An antibody Fv against a blue copper domain protein from Gemmatimonadota

The surface that our antibody covered was a patch of strands and neighboring loops, largely nonpolar, with threonines and serine mixed in. It belongs to a blue (type 1) copper domain-containing protein from Gemmatimonadota. All the structures here were computed, and every change in binding was predicted rather than measured.

The target sequence: MGRLLALLATIVLFAGCGGHDVSGPMAPESAAVSMPGFSFTPFTTTIVVGETVTYDFPAESHNVIFAKVTGAPADIQETTNQKVTRSFLTAGTFPYDCTIHPGMSAVVVVR

The starting Fv: VH: DVQLQESGPGLVKPSQSLSLTCSVTGYSITSRSYWSWIRQFPGNKLEWMGYINYDGSTSFNPSLKSRFSITRDTSKNQFFLKLNSVTTEDTATYYCTRDHNYGRALAFWGQGTSVTVSS VL: DIQLTQTTSSLSASLGDRVTISCRASQDVDIFLNWYQQKPDGTVKLLIYYVSVLQSGVPSRFTASGSGRDYSLAISNLEQEDIATYFCQQDDSKPYTFGGGTKLEIK

A model of the two together, with the target as the first chain:
């Protein structure tokens, strides 16, 4: 009886990991933004309404502050070593900055 | 709070060099911005001349590259243009600017300074 | 070089009108299309960047749109302070270039 429970727990963990191939960095219901060298990469992230963007914060502290455009998601305050996700529910163009590092800017285009 | 002001001679003779200064207050030119020169000819045509970024690297309009340079003095928070071998076709109003993002979207402009090239 | 064409060099309108200023690029400029306002005294302001995003402090009666090669700026409820020349500009590829301008007059 205990050995079957251990096998089920192992199967659940493996099954949870198996869905990641569908969510590749270019494709899934979300897109990813990294922050190498005080920049946002890619500069332009294009998604469709209802999709998400995942911000991959490095050890260097950054924030994500959106321009005041109707439909922009909530700002992400100063963060390190963490992935933070934002949903975009309105079509439009949504610029954002890191206000800690002047000139560190990018944009999400939602179609 | 960011202010840009152009200064320099209003009259330059043909074949001489034009030198202009952009004085920046309220923001360090070594912060992560790009600093550009734009000129406006008689008849209102605008031309992007080039920029110097926060680390001192430059990019110029190919039409000007052999005559044109941008330098800076970080201790004075100033950047400069130099245009060699001027002709009457270089008569224009010259603006200095600060960008939003990597030399793009010129968010802040100086008042402009008029330069006439005439004998 | 990318050419930007503003076919209307000047236009006249009445206070309270809505006007539209067109800009056509010689090739697709993606999202890298901006609009500037130049007042009669020569002062220049950024109005719109990334095709449609308002610069801070710009009234909401300014709107802009476009894609590919065709872009427009619209001004609703015209006020006397809107007397200016309006320029589109691309910063997709160097050299960055401007349209020829559209002068707006209030009759």
């Amino acid at each position: 009886m205990g050995r079957l429970l251990a096998l089920l727990a192992t199967i659940v963990l493996f099954a949870g990991c198996g869905g990641h191939d569908v969510s590749g960095p270019m494709a899934p219901e979300s897109a990813a933004v990294s922050m190498p060298g005080f920049s946002f990469t890619p500069f332009t992230t294009t998604i469709v309404v209802g999709e998400t963007v995942t911000y991959d914060f490095p050890a260097e502290s950054h924030n994500v502050i959106f321009a005041k455009v109707t439909g922009a998601p909530a700002d992400i305050q100063e963060t390190t070593n963490q992935k933070v996700t934002r949903s975009f529910l309105t079509a439009g163009t949504f610029p954002y900055d890191c206000t800690i590092h002047p000139g560190m800017s990018a944009v999400v285009v939602v179609r | 709070d960011v202010q840009l002001q152009e200064s320099g001679p209003g009259l330059v003779k043909p074949s001489q060099s034009l030198s202009l200064t952009c004085s920046v207050t309220g923001y360090s030119i070594t912060s992560r911005s790009y600093w550009s020169w734009i000129r406006q000819f008689p008849g209102n045509k605008l031309e992007w001349m080039g920029y110097i970024n926060y680390d001192g690297s430059t990019s110029f309009n190919p039409s000007l590259k052999s005559r044109f340079s941008i330098t800076r003095d970080t201790s004075k928070n100033q950047f400069f243009l130099k245009l060699n071998s001027v002709t009457t076709e270089d008569t224009a109003t010259y603006y200095c600017t600060r960008d939003h993002n990597y030399g793009r979207a010129l968010a802040f402009w100086g008042q402009g300074t008029s330069v006439t090239v005439s004998s | 070089d990318i050419q930007l064409t503003q076919t209307t060099s000047s236009l006249s309108a009445s206070l309270g009108d809505r006007v539209t200023i067109s800009c056509r690029a010689s090739q697709d400029v993606d999202i890298f299309l901006n609009w500037y306002q130049q007042k009669p005294d020569g002062t220049v302001k950024l109005l719109i960047y990334y095709v449609s995003v308002l610069q801070s402090g710009v009234p909401s009666r300014f709107t802009a749109s476009g894609s590919g090669r065709d872009y427009s700026l619209a001004i609703s409820n015209l006020e006397q302070e809107d007397i200016a020349t309006y320029f589109c500009q691309q910063d997709d590829s160097k050299p960055y270039t401007f349209g020829g301008g559209t002068k707006l007059e209030i009759k």

I will mark the antibody's heavy and light chains H: and L:, numbering each sequentially, and leave target residues without a prefix. At the start, the light chain lay over Phe43, Thr93, Pro95, Val107 and Val109. The heavy chain's CDR-H1 met Phe38, Pro102 and Gly103, while CDR-H3 reached Phe43 and Ser105.

We began with H:Asn101 to Arg and L:Tyr50 to Leu, a pair predicted to be highly favorable. In CDR-H3, the asparagine had rested on Phe43 and Ser105, whereas the long, positive arginine lay against Asp97 and formed a salt bridge. In CDR-L2, the smaller leucine kept Pro95 but gave up Phe43 and Val107. The pose shifted, bringing H:Tyr102 onto Ala67, Pro95 and Tyr96 and breaking a backbone hydrogen bond between H:Arg32 and Gly103. The charge pairing and new ring packing plausibly explained the gain, though the substitutions shared the credit. This became the running best.

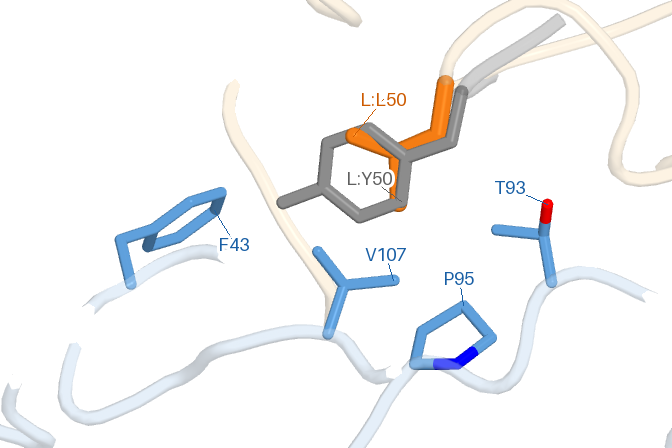
L:Tyr50 to Leu beside Phe43, Thr93, Pro95 and Val107, with the old side chain gray, the new one orange and target residues blue. Here and below, any dashes link polar atoms that lie close in one sampled model; a bond that most other predictions lack is treated as absent in the text.

We assessed H:Tyr54 to Phe with H:Tyr102 to Val, and the design underperformed the running best in the prediction. H:Tyr54, in CDR-H2, had only grazed Pro102, and phenylalanine made no lasting contact. H:Tyr102 had spanned Ala67, Pro95, Tyr96 and Asp97, but valine reached just Pro95 and Ser105, probably too short to replace a ring. L:Ile31 also left Thr44.

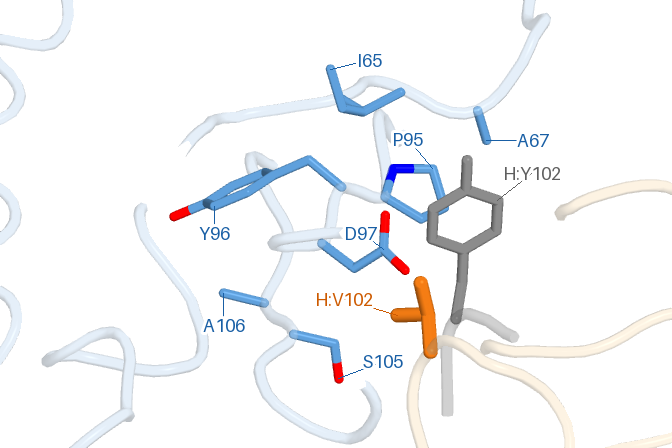
H:Tyr102 to Val near Ala67, Pro95, Tyr96, Asp97 and Ser105.

With H:Arg101 to Asn and L:Ile31 to Val, predicted binding went down sharply. The neutral asparagine lost Asp97 and merely brushed Ser105. In CDR-L1, valine kept the isoleucine's contact with Thr44 but not with Val107. I suspected mainly the missing salt bridge.

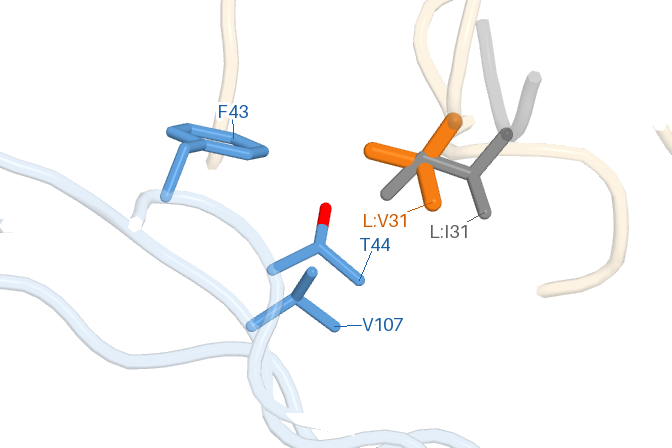
L:Ile31 to Val alongside Phe43, Thr44 and Val107.

H:Arg101 to Val with L:Phe32 to Val was computed to be very unfavorable. Valine could offer Asp97 no charge, and in CDR-L1 the other valine scarcely reached Phe43, where the phenylalanine ring had packed. H:Arg104 and L:Leu50 picked up Phe43, apparently without making up the difference.

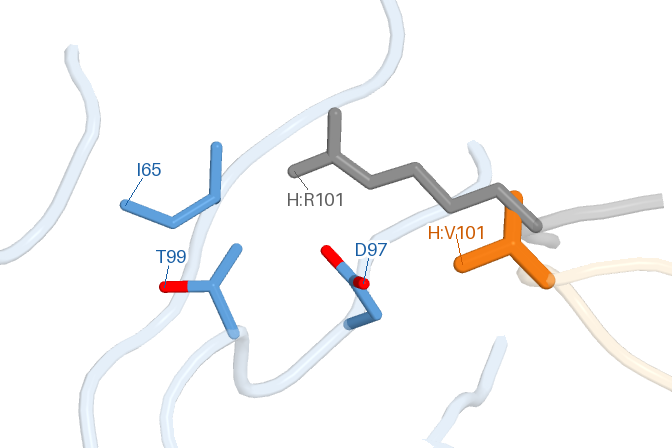
H:Arg101 to Val with Ile65, Asp97 and Thr99.

A design combining H:Ser33 to Gly, H:Ser59 to Tyr and H:Arg101 to Asn fell far short of the running best in the model. Neither serine, in CDR-H1 and CDR-H2 respectively, had held a steady contact. No reliable pose emerged, so I could only infer that removing the partner of Asp97 mattered.

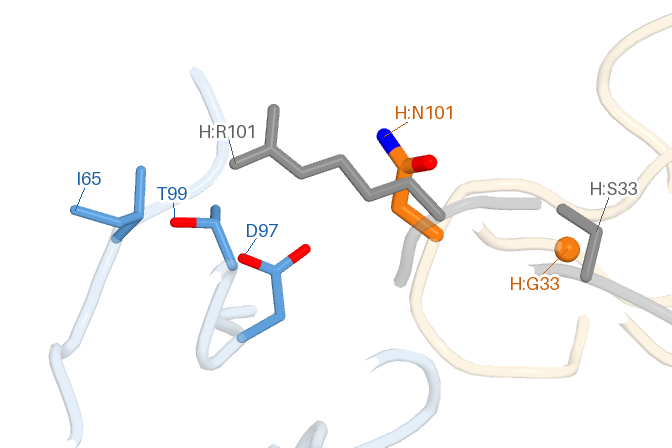
H:Arg101 to Asn and H:Ser33 to Gly, with Ile65, Asp97 and Thr99 drawn.

What happened with H:Ser57 to Asp, H:Arg101 to Asn and H:Tyr102 to Phe was that expected binding dropped steeply. H:Ser57 in CDR-H2 had no stable hold on the target, and the phenylalanine removed only a hydroxyl. The pose was again uncertain, leaving the lost arginine as the likeliest cause.

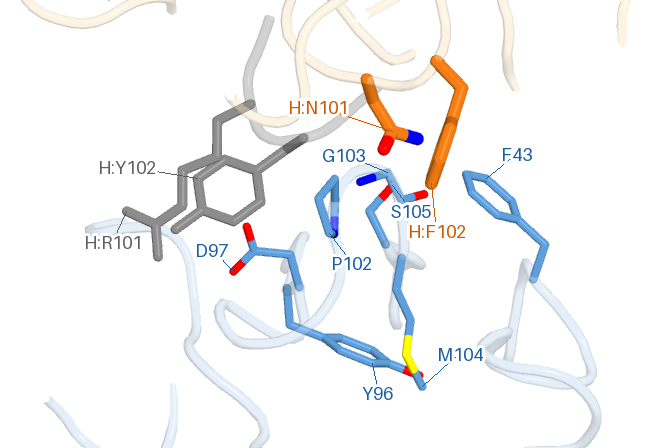
H:Tyr102 to Phe and H:Arg101 to Asn laid onto the earlier design's pose, near Phe43, Tyr96, Asp97 and Ser105.

H:Tyr54 to Arg with L:Ile31 to Val was predicted to be favorable. The arginine found no steady partner where tyrosine had skimmed Pro102. The valine packed on Phe43, whereas isoleucine had met Thr44 and Val107. Nearby, L:Asp30 gained a hydrogen bond to Thr44 and L:Leu50 settled on Phe43, while the backbone of H:Gly103 bonded to Ser105. Perhaps the smaller side chain allowed closer seating. Its earlier appearance, without H:Arg101, had evidently been a poor guide. Both substitutions went into the new running best.

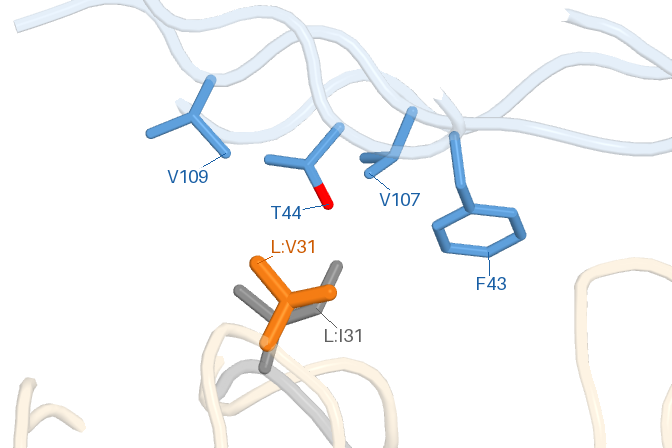
L:Ile31 to Val among Phe43, Thr44, Val107 and Val109.

We assessed H:Arg101 to Trp with H:Gly103 to Tyr, and the modelled binder badly underperformed the running best, with no dependable pose. Tryptophan could not supply the salt bridge to Asp97. And since the glycine had brought its backbone up to Ser105, a bulky ring there may have lacked room.

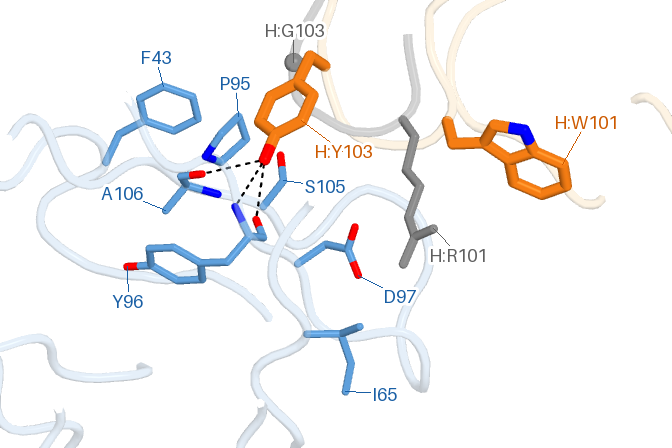
H:Gly103 to Tyr and H:Arg101 to Trp near Phe43, Pro95, Asp97 and Ser105.

With H:Arg32 to Tyr, H:Tyr102 to Ile and L:Tyr49 to Phe, predicted binding fell a long way. H:Arg32 had packed on Pro102 and hydrogen-bonded to its backbone, but tyrosine hardly reached it. Isoleucine kept Pro95, Tyr96 and Asp97 while exchanging Ala67 for Ser105, and H:Arg101 stopped packing on Asp97. The framework residue L:49 only grazed Pro95 either way. H:Arg54 moved onto Pro102, but that seemed too little to offset the heavy chain's losses.

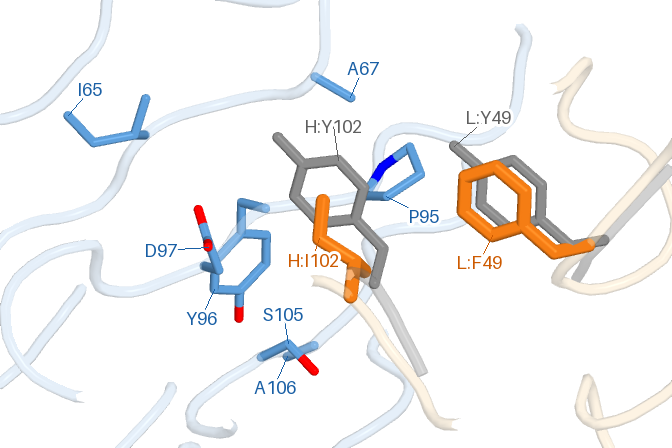
H:Tyr102 to Ile and L:Tyr49 to Phe, with Ala67, Pro95, Tyr96, Asp97 and Ser105.

L:Asp30 to Tyr with L:Phe32 to Trp was strongly unfavorable in the prediction. The tyrosine lost the aspartate's hydrogen bond to Thr44 and gained nothing. Tryptophan still packed on Phe43, so any penalty for its larger ring was not evident from the contacts.

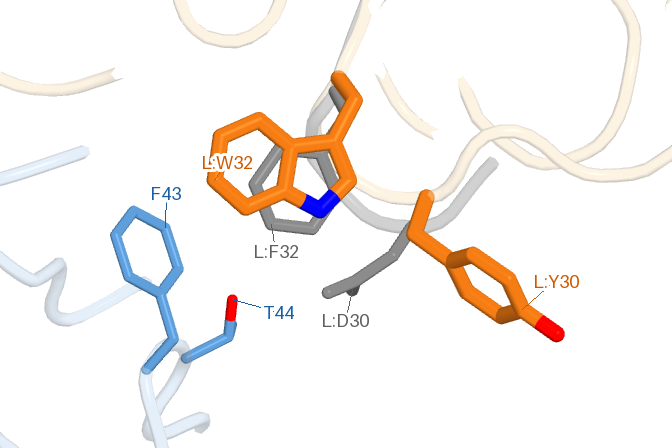
L:Phe32 to Trp and L:Asp30 to Tyr beside Phe43 and Thr44.

The design with H:Arg101 to Asn, H:Tyr102 to Leu and L:Asp30 to Ile was computed to trail the running best by a wide margin. It removed the charge facing Asp97, the ring over Pro95 and the hydrogen-bond partner of Thr44 together. With no trustworthy pose, I could not apportion the loss.

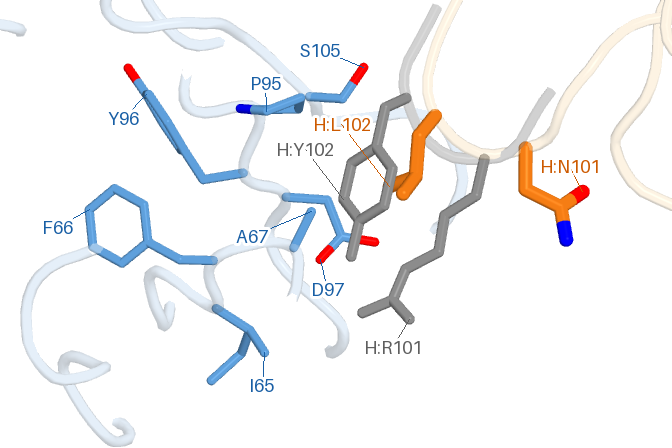
H:Tyr102 to Leu and H:Arg101 to Asn near Ala67, Pro95, Tyr96 and Asp97.

For H:Tyr102 to Ile with L:Tyr49 to Gly, expected binding went far down. Glycine gave up a marginal contact with Pro95, and the pose moved. As before, isoleucine traded Ala67 for Ser105 and H:Arg101 ceased packing on Asp97. That repetition suggested the ring at H:102 also helped to position its neighbor.

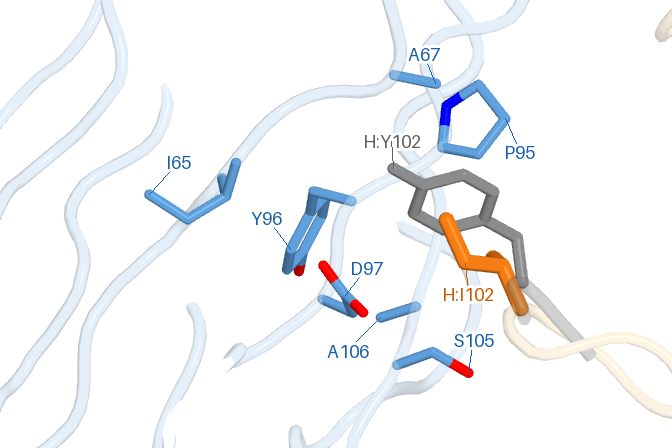
H:Tyr102 to Ile with Ala67, Pro95, Tyr96, Asp97 and Ser105.

H:Arg32 to Met, H:Tyr102 to Leu and L:Phe32 to Tyr were together predicted to be very unfavorable, and the complex could not be placed with confidence. Methionine lacked the arginine's donors for the Pro102 backbone, leucine lacked a flat face for Pro95, and tyrosine added a hydroxyl near Phe43. Any of these might have contributed.

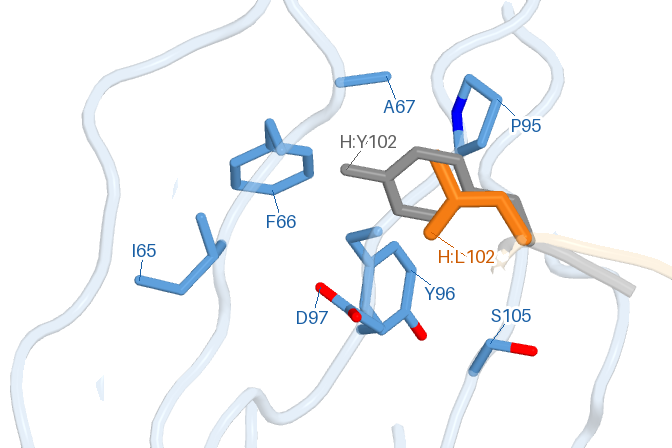
H:Tyr102 to Leu near Phe66, Ala67, Pro95, Tyr96 and Asp97.

We assessed H:Tyr102 to Glu with L:Tyr49 to Trp, and the modelled binder did much worse than the running best. The pose was unresolved, but glutamate would have put negative charge beside Asp97, where a ring had packed. Tryptophan added bulk at the edge of Pro95, with unknown effect.

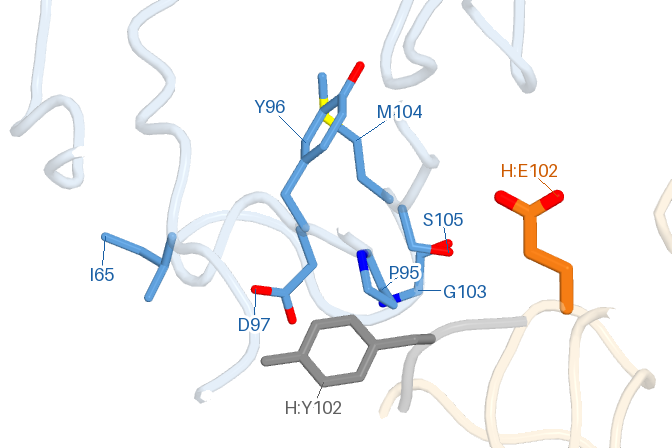
H:Tyr102 to Glu laid onto the earlier design's pose, near Pro95, Tyr96, Asp97 and Ser105.

With H:Arg32 to Ile, H:Tyr102 to Lys and L:Tyr49 to Met, predicted binding dropped heavily, again without a credible pose. Isoleucine's side chain could not hydrogen-bond to Pro102, and methionine replaced a ring that had only skimmed Pro95. Although lysine might have complemented Asp97, the result fitted a need for broad packing at H:102 rather than charge.

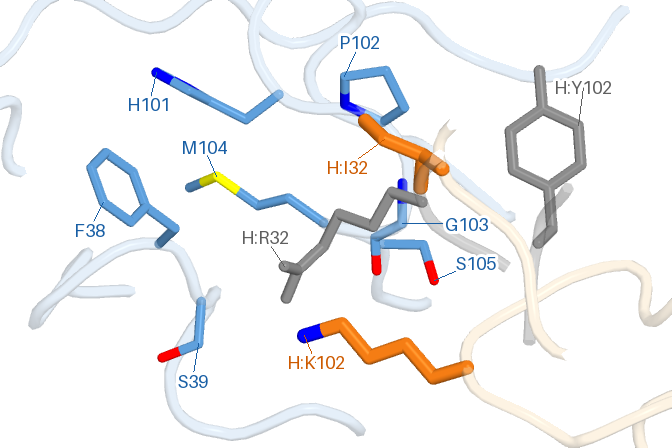
H:Tyr102 to Lys and H:Arg32 to Ile laid onto the earlier design's pose, near Phe38, Pro102, Gly103 and Ser105.

H:Arg101 to Lys, L:Asp30 to Ser and L:Ser52 to Gly were computed to be unfavorable as a set. Lysine still lay against Asp97 but made no salt bridge, hinting that arginine's reach and forked tip mattered beyond its charge. Serine barely met Thr44, and the glycine in CDR-L2 dropped a hydrogen bond to Thr93, so the causes remained entangled.

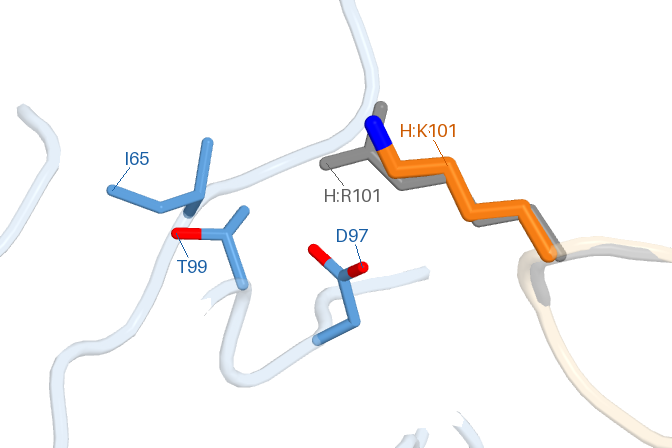
H:Arg101 to Lys beside Ile65, Asp97 and Thr99.

We assessed H:Tyr102 to Phe, L:Ser52 to Ala and L:Asp92 to Ser, and the design outperformed the running best in the prediction. Phenylalanine preserved the packing on Ala67, Pro95, Tyr96 and Asp97, so the hydroxyl appeared dispensable. Alanine gave up the hydrogen bond to Thr93, and L:92, in CDR-L3, had no steady contact before or after. H:Arg54 gained a hydrogen bond to the Pro102 backbone, which may have helped, but the contacts did not reveal which substitution was responsible. All three joined the running best.

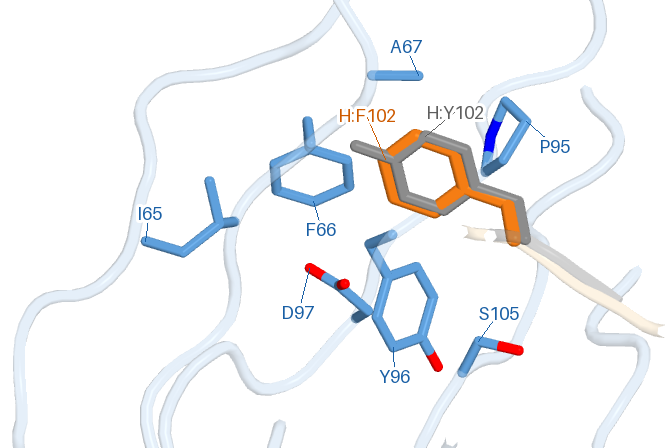
H:Tyr102 to Phe among Ala67, Pro95, Tyr96, Asp97 and Ser105.

With L:Phe32 to Tyr and L:Val53 to Ile, expected binding went down steeply. Tyrosine kept Phe43 and hydrogen-bonded to Thr44, but L:Asp30 lost its own bond there. In CDR-L2, isoleucine kept Pro95 and exchanged Thr93 for Val69, while L:Leu50 picked up Thr93. L:Val31 slid from Phe43 and Val107 to Val109. Small additions had apparently unsettled a close fit.

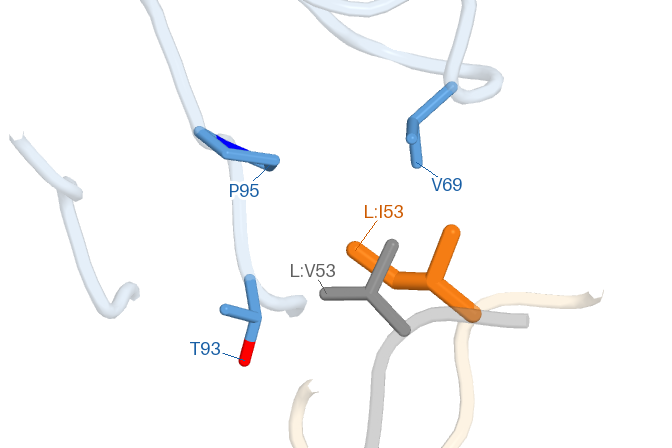
L:Val53 to Ile with Val69, Thr93 and Pro95.

The best design overall therefore carried H:Tyr54 to Arg, H:Asn101 to Arg, H:Tyr102 to Phe, L:Ile31 to Val, L:Tyr50 to Leu, L:Ser52 to Ala and L:Asp92 to Ser. It had a confidently modelled interface and was predicted to bind far better than the start.

Its sequence: VH: DVQLQESGPGLVKPSQSLSLTCSVTGYSITSRSYWSWIRQFPGNKLEWMGYINRDGSTSFNPSLKSRFSITRDTSKNQFFLKLNSVTTEDTATYYCTRDHRFGRALAFWGQGTSVTVSS VL: DIQLTQTTSSLSASLGDRVTISCRASQDVDVFLNWYQQKPDGTVKLLIYLVAVLQSGVPSRFTASGSGRDYSLAISNLEQEDIATYFCQQDSSKPYTFGGGTKLEIK

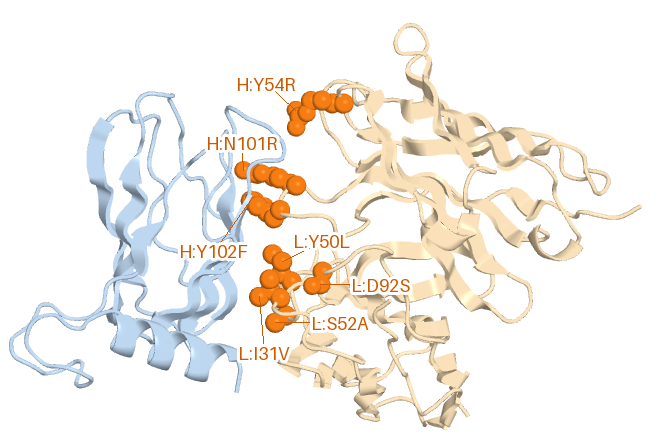
The whole final complex, with the target pale blue, the binder pale orange and side chains that differ from the start as orange spheres.

So what did this target want? Bearing in mind that substitutions always came in groups, the predictions favored a CDR-H3 with arginine at H:101 to pair with Asp97, and an aromatic ring at H:102 across Ala67, Pro95 and Tyr96. They also favored keeping glycine at H:103, with its backbone bonded to Ser105, while arginine at H:54 supplied a hydrogen bond to the Pro102 backbone. On the light chain, they favored aspartate at L:30 for Thr44 and closely fitting nonpolar groups: L:Val31 and L:Phe32 on Phe43, L:Leu50 across Phe43, Pro95 and Val107, and L:Val53 with the ring of L:Tyr49 at Pro95. They argued against replacing H:Arg101, even with lysine, against aliphatic or charged side chains at H:102, and against adding bulk at H:103, L:32 or L:53.